Shaping a minibinder against a bacterial HPt domain

The site on this HPt domain-containing protein from Fibrobacter intestinalis posed a problem of mixed chemistry. Its helices presented leucine, phenylalanine and methionine side chains among charged and polar ones, so a binder had to cover oily surface without stranding the charges beside it. The structures and outcomes described here were all predicted by computation, with no affinity measurements behind them.

Target sequence: MLSLLERFLNKFAADRSIYEQLVKSLAEKDAKGALAASHSLKGMTANLSMLKLSELFARQVAFFRTDRFEEASAMMPEIDDEFHRMIVLIEE

Starting binder, 87 residues: SSSSSSSSLSPSERRRRGEEALRALARLLIYLRKLLRIQRSGGGPSDRAKINNLKRLAREEVEKMKRLSPELYEEFREEVEEFLREI

The two are predicted to dock like this:
């Protein structure tokens, strides 16, 4: 029982931590850091079946990889809305 | 749900199934917390029916999660199987 709860909470905390790193990297104009965070979030959210969020990060990663930093950054309102929606879904 | 592999599953349908599986996992965790609380307080005969009902509900949520998102189940498989052995 305890191992399942701990495993889930650890994965969820890691998701939130990396999301904070993405936001920080974007504010600092650190494209490499933002790409790394966005790519990690794509995989982690897919593993938790957050497929819309994972698709959004996949598009953001594609922007970072083609040097379209401003377009990647412009996705953040949509990404933030979906990230918040997932938090609400889990914490109900 | 879609039956044809030559037609790709719609992204919105895959998303819906995944979200329902995630809701099943969230409910499972609620039941686990309730079971842990009873276990820590030394649950007596008056708790037997509540414990049995929580175990039944938890097993139902595991089956929903497996059905709706095998991928989510596989992510937590070891821990879920350990839990099922305990109840």
């Amino acid at each position: 029982m305890l191992s399942l709860l701990e495993r889930f909470l650890n994965k969820f905390a890691a998701d939130r931590s990396i999301y904070e790193q993405l936001v920080k990297s974007l504010a600092e104009k650190d494209a490499k850091g933002a790409l790394a965070a966005s790519h990690s979030l794509k995989g982690m959210t897919a593993n938790l079946s957050m497929l819309k969020l994972s698709e959004l990060f996949a598009r953001q990663v594609a922007f970072f990889r083609t040097d379209r930093f401003e377009e990647a950054s412009a996705m953040m309102p949509e990404i933030d809305d979906e990230f918040h929606r997932m938090i609400v879904l889990i914490e109900e | 749900s879609s039956s044809s592999s030559s037609s790709s599953l719609s992204p919105s349908e895959r998303r819906r199934r995944g979200e329902e599986a995630l809701r099943a996992l969230a409910r499972l965790l609620i039941y686990l917390r309730k079971l842990l609380r009873i276990q820590r307080s030394g649950g007596g005969p008056s708790d037997r029916a509540k414990i049995n009902n929580l175990k039944r509900l938890a097993r139902e949520e595991v089956e929903k999660m497996k059905r709706l998102s095998p991928e989510l189940y596989e992510e937590f498989r070891e821990e879920v199987e350990e839990f099922l052995r305990e109840i």

In the starting model, binder helix 1 ran from the target's Met1, Leu4, Leu5 and Phe8 across to its Met50, Leu89 and Ile90. Binder helix 3 lay against the target's Ser3, Leu4, Arg7, Lys11 and Leu48. Each mutant was made from, and compared with, the best design so far, called the reference. All changes were in the binder.

1. With L22D/L28W/E82N, the modelled interface deteriorated severely, and no reliable binding arrangement emerged. In helix 1, binder Leu22 had rested on the target's Met50, Leu89 and Ile90, and binder Leu28 on target Leu4. In helix 3, binder Glu82 had hydrogen-bonded to target Ser3. Burying aspartate among hydrocarbons is costly, tryptophan needs more room than leucine, and asparagine has less reach than glutamate. Any of these could have contributed.

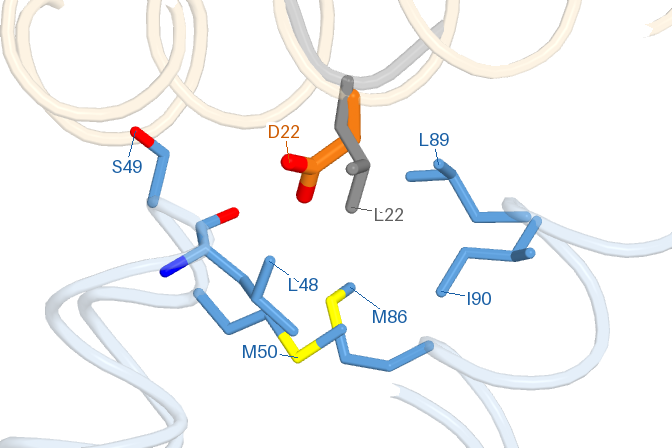
L22D, overlaid on the reference pose near target Met50, Leu89 and Ile90, with the old side chain gray, the new one orange and target residues blue. Here and below, any dashes link polar atoms that lie close in one sampled model; the text goes by what most predictions agree on, which may be fewer bonds.

2. L29Y was computed to be favorable. Binder Leu29, in helix 1, had touched the target's Leu4, Leu5 and Phe8. Tyrosine kept Leu5 and Phe8 and reached Leu9 in place of Leu4. Binder Leu32 also gained target Leu5 and binder Phe83 gained Leu4, while binder Arg33 and Glu75 eased off target Leu5 and Lys11, respectively. The broad ring probably covered this hydrophobic face more fully, and the mutant became the reference.

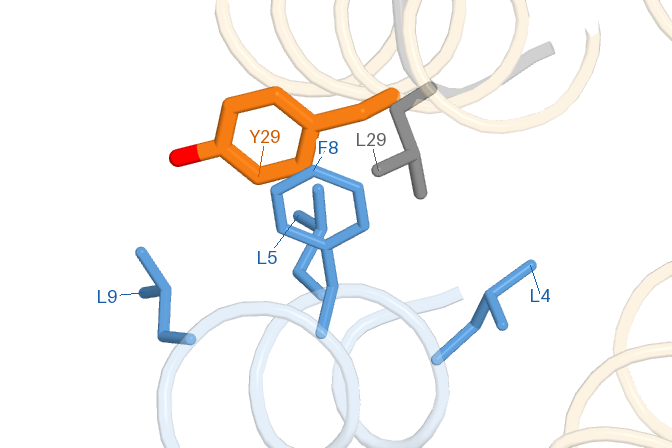
L29Y beside target Leu4, Leu5, Phe8 and Leu9.

3. R23V proved strongly unfavorable in the calculation, leaving the binder without a dependable placement. Arg23, in binder helix 1, had leaned on target Leu89. Arginine offers a long hydrocarbon stem as well as a charge, whereas valine is short and less suited to helices. Lost reach, lost charge or a weakened helix might explain the result.

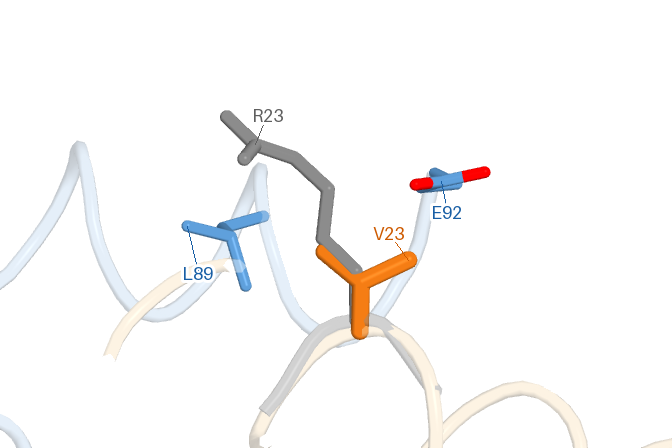
R23V, superimposed on the reference pose, with target Leu89 and Glu92.

4. E82H made the modelled interface deteriorate sharply, and the complex could no longer be predicted with confidence. Binder Glu82 had supplied the hydrogen bond from helix 3 to target Ser3. Histidine can form hydrogen bonds too, but its stiff, mostly neutral ring was probably a poor substitute for a flexible carboxylate.

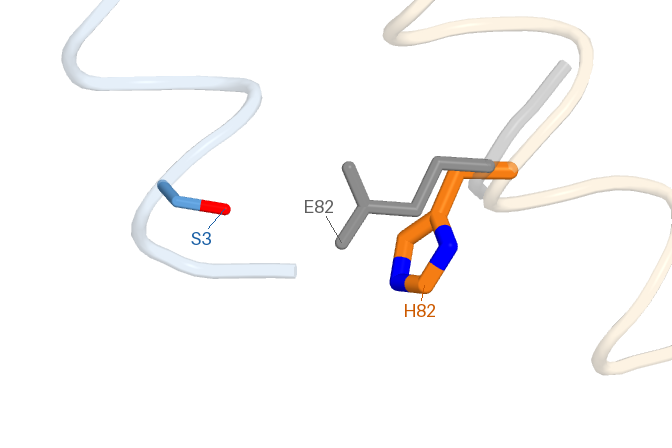
E82H next to target Ser3.

5. For R27E, the computed effect was highly unfavorable, with no trustworthy docking geometry. Arg27, in binder helix 1, had made no persistent contact with the target, so the contacts did not explain this. Target Glu92 lay in the vicinity, and the loss of a positive charge may have mattered there or within the binder itself.

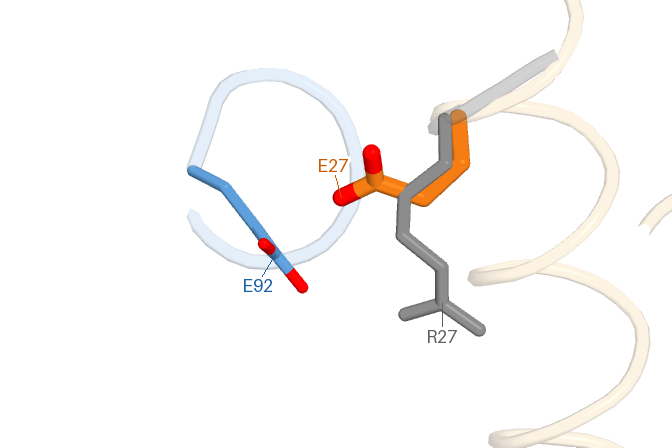
R27E, placed on the reference pose, with target Glu92.

6. The modelled interface deteriorated greatly with S69N, and the binder's position became uncertain. Ser69, in the binder loop before helix 3, had hydrogen-bonded to Ser49 in a target loop. Asparagine is also polar, but it is larger and holds its bonding groups farther from the backbone. This meeting of loops may have required serine's compact hydroxyl.

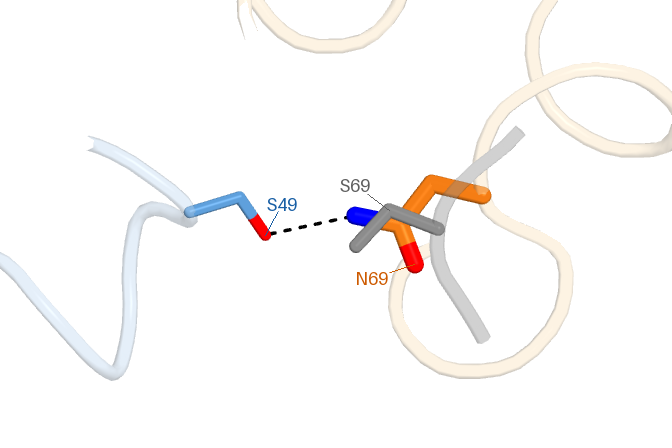
E-end loop change S69N opposite target Ser49.

7. R14M/L22V/Y29L, all in binder helix 1, was computed to be very unfavorable. Met14 only grazed target Leu51, as Arg14 had. Val22 retained target Ile90 but lost Met50 and Leu89, and the return to Leu29 gave up target Leu9. Binder Glu19 also left target Leu89, although binder Leu36 gained Met1. Thinner packing on both hydrophobic patches was a plausible cause, but the changes' separate shares were unknown.

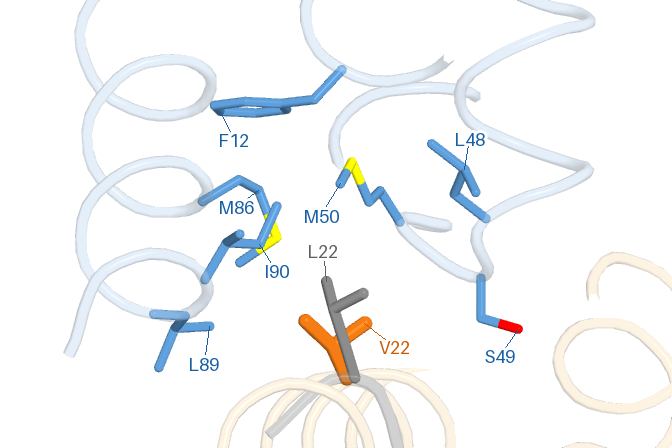
L22V among target residues including Met50, Leu89 and Ile90.

8. Q39E left the modelled interface essentially unchanged. Gln39, far along binder helix 1, had only brushed target Met1, and glutamate did the same. A charge at this fringe probably remained in water, where it neither cost nor earned much. The reference kept glutamine.

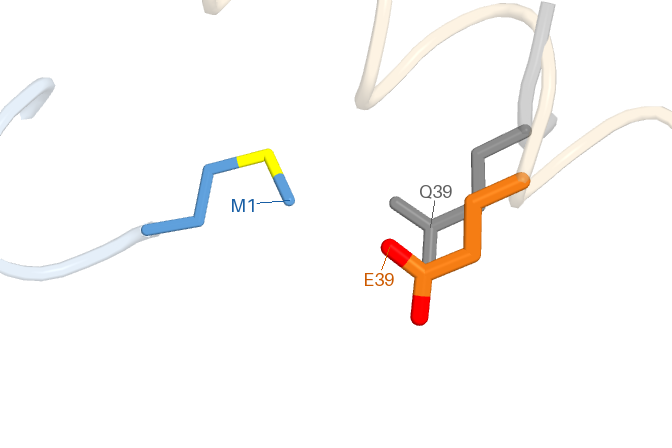
Q39E near target Met1.

9. L36I was computed to be about neutral. In the reference, Leu36 of binder helix 1 lay against target Leu2, and isoleucine extended this to Met1 and Leu5. Touching more residues did not make a better design, perhaps because the isomers buried similar surface at this end of the target chain. Leucine stayed.

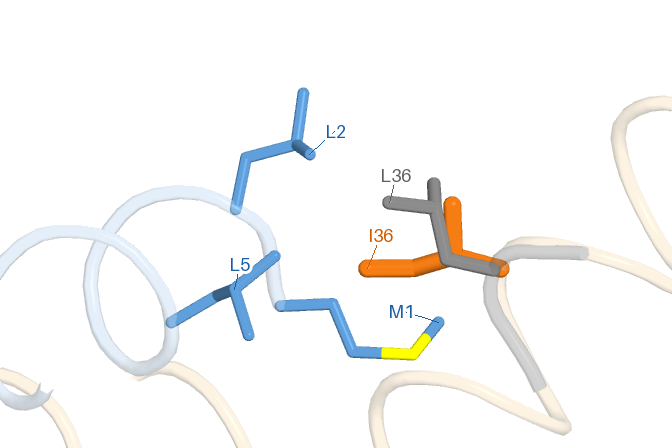
L36I with target Met1, Leu2 and Leu5.

10. Under R15Q/L22I/R33N, the modelled interface deteriorated by a wide margin. All these positions lay in binder helix 1. Arg15 had pressed against target Lys52, whereas glutamine merely skimmed Leu51, Lys52 and Arg85. Ile22 held target Leu89 and Ile90 but lost Met50, and Asn33 was as marginal to target Leu5 as Arg33 had been. Like valine, isoleucine branches close to the backbone and failed to reach Met50. That suggested leucine's shape mattered, although position 22 was never changed alone.

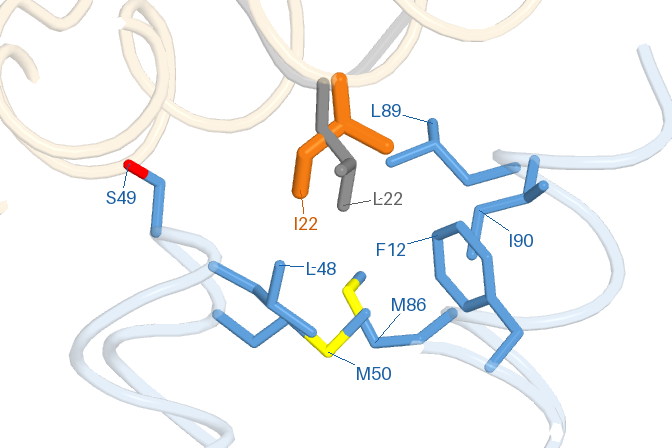
L22I facing target residues including Met50, Leu89 and Ile90.

11. E82S came out unfavorable in the model, though less drastically than histidine at the same position. The hydrogen bond from binder helix 3 to target Ser3 disappeared, and a new contact between binder Glu75 and target Lys11 did not compensate. Serine was probably too short to span the gap. Both single replacements thus pointed to the value of glutamate's reach and carboxylate.

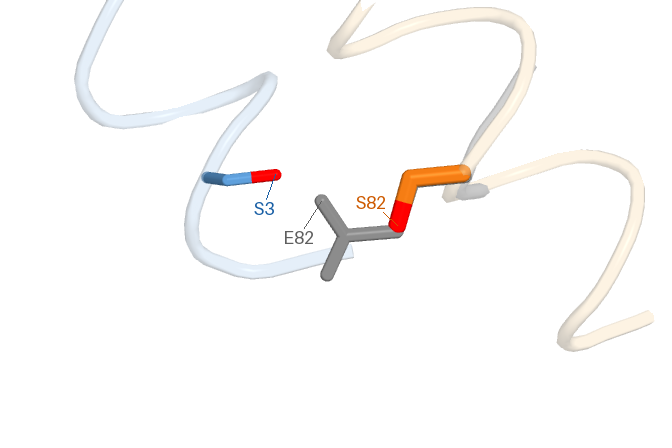
E82S across from target Ser3.

12. R27Y caused the modelled interface to deteriorate steeply, with no convincing bound arrangement. Again, Arg27 in binder helix 1 had no lasting target contact to lose. Since neutral tyrosine fared badly as well, repulsion from an added acid could not account for both results. Arginine itself may have helped, through longer-range attraction or by supporting the binder's fold.

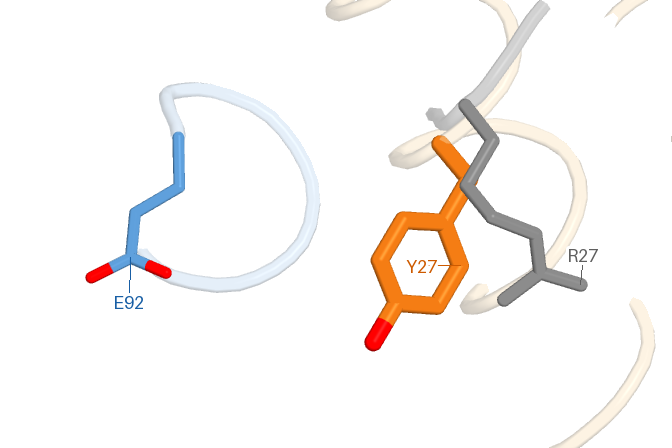
R27Y in the neighborhood of target Glu92.

13. The modelled interface improved with S1N/P11R/I30K. None of the original binder residues had engaged the target steadily, and Asn1, in the opening loop, still did not. In helix 1, Arg11 now lay against target Glu55 and formed a salt bridge with it, while Lys30 hydrogen-bonded to the backbone of target Glu92. Long, positive side chains seemed to suit these acidic edges, although no change could be credited individually. All three passed into the new reference.

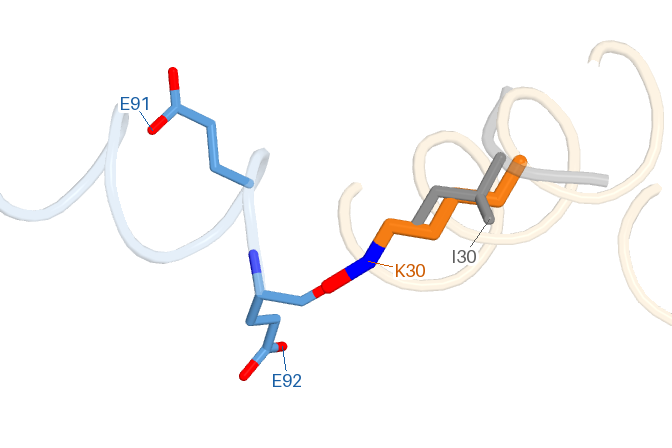
I30K beside target Glu91 and Glu92.

14. E71I gave a favorable computed result. Glu71, in binder helix 3, had scarcely reached target Asn47, whereas isoleucine settled against it. Even a polar residue has carbon surface to pack against, and isoleucine could probably cover it without the cost of stripping water from a charge. This mutant became the reference.

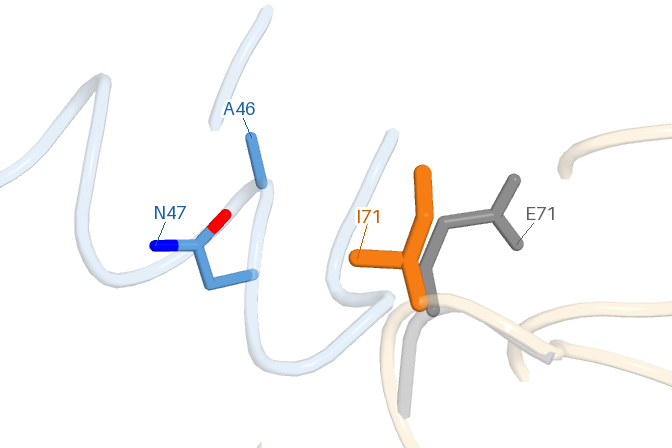
E71I alongside target Ala46 and Asn47.

15. S4V made no appreciable difference to the modelled interface. Neither serine nor valine at this position in the binder's opening loop held on to the target, so the added hydrophobic surface apparently had nothing to cover. The change was not kept.

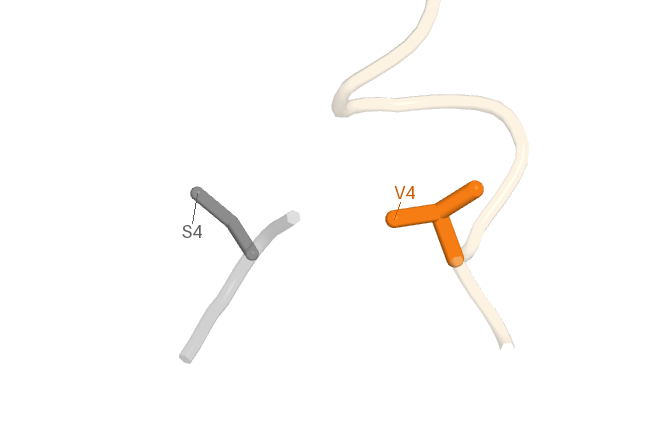
S4V, with the old binder overlaid on the new pose and no target residue near enough to draw.

16. The computed effect of S5P was likewise negligible. Position 5, in the same binder loop, had no sustained target contact before or after, although binder Leu36 picked up target Met1. Proline restricts the backbone, but stiffening this remote segment seemed to offer little, and the reference stood.

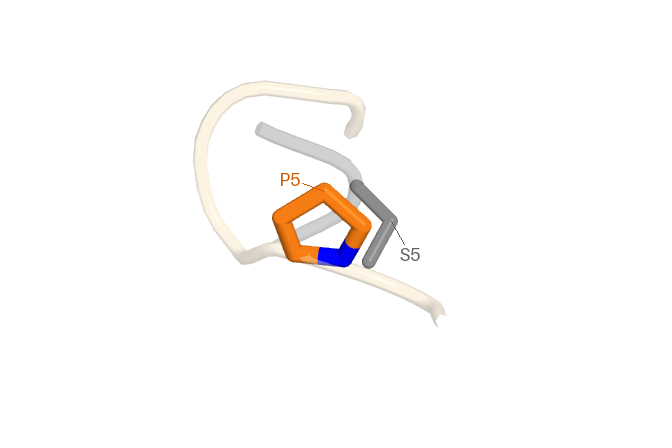
S5P, with no target residue close enough to show.

17. With E79L, the modelled interface deteriorated. Glu79, in binder helix 3, had lain against target Ser3, Leu4 and Arg7 and formed a salt bridge with Arg7. Leucine lost that bridge and instead touched Arg7, Phe8 and Lys11. The backbone hydrogen bond involving binder Glu75 moved from target Arg7 to Lys11. Binder Leu22 and Leu28 lost target Ile90 and Leu4, respectively, while binder Arg33 and Leu36 gained Leu5 and Met1. These shifts suggested that the charge pair had helped hold the binder in register. The change was discarded.

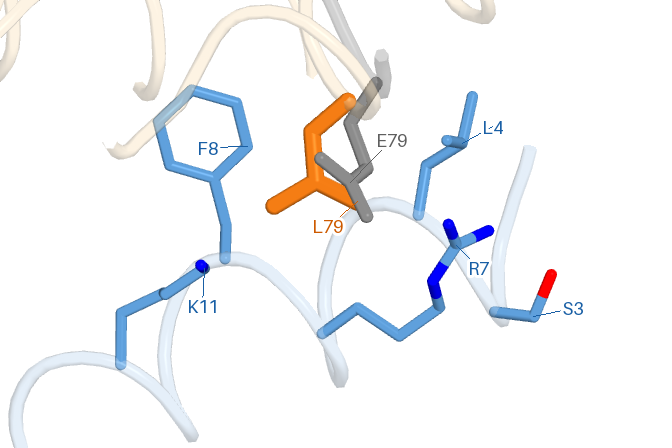
E79L with target Ser3, Leu4, Arg7, Phe8 and Lys11.

The best design overall was mutant 14, carrying S1N/P11R/L29Y/I30K/E71I. Its interface was predicted with confidence and was computed to be far more favorable than the starting one.

Final binder: NSSSSSSSLSRSERRRRGEEALRALARLYKYLRKLLRIQRSGGGPSDRAKINNLKRLAREEVEKMKRLSPILYEEFREEVEEFLREI

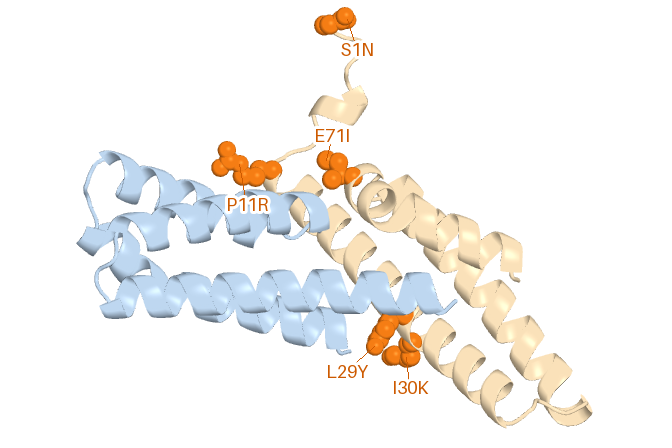
The final complex, with the target pale blue, the binder pale orange and side chains that differ from the start as orange spheres.

The predictions favored a binder that covered both of the target's hydrophobic patches. On the patch running from target Met1 to Phe12, that meant an aromatic Tyr29, supported by binder leucines 25, 28, 32 and 35 and by Phe76, Val80 and Phe83, supporting positions that were never varied alone. On target Met50, Leu89 and Ile90, the best models had Leu22 with the long Arg23 beside it. Binder Ile71 suited the edge at target Asn47.

Around this core, the predictions favored well-matched polar partners: binder Glu79 for target Arg7, Glu82 for target Ser3 and a small Ser69 for target Ser49. Binder Arg11 and Lys30, favorable as part of a group, met target Glu55 and Glu92, with binder Arg15 also bridging to Glu55. The models argued against shortening the side chain at binder position 23, replacing Glu79, Glu82 or Ser69, or removing Arg27 despite its lack of steady contact. They also cautioned, less directly, against charged or β-branched residues at position 22. The changes tried at binder positions 4, 5, 36 and 39 offered no predicted gain.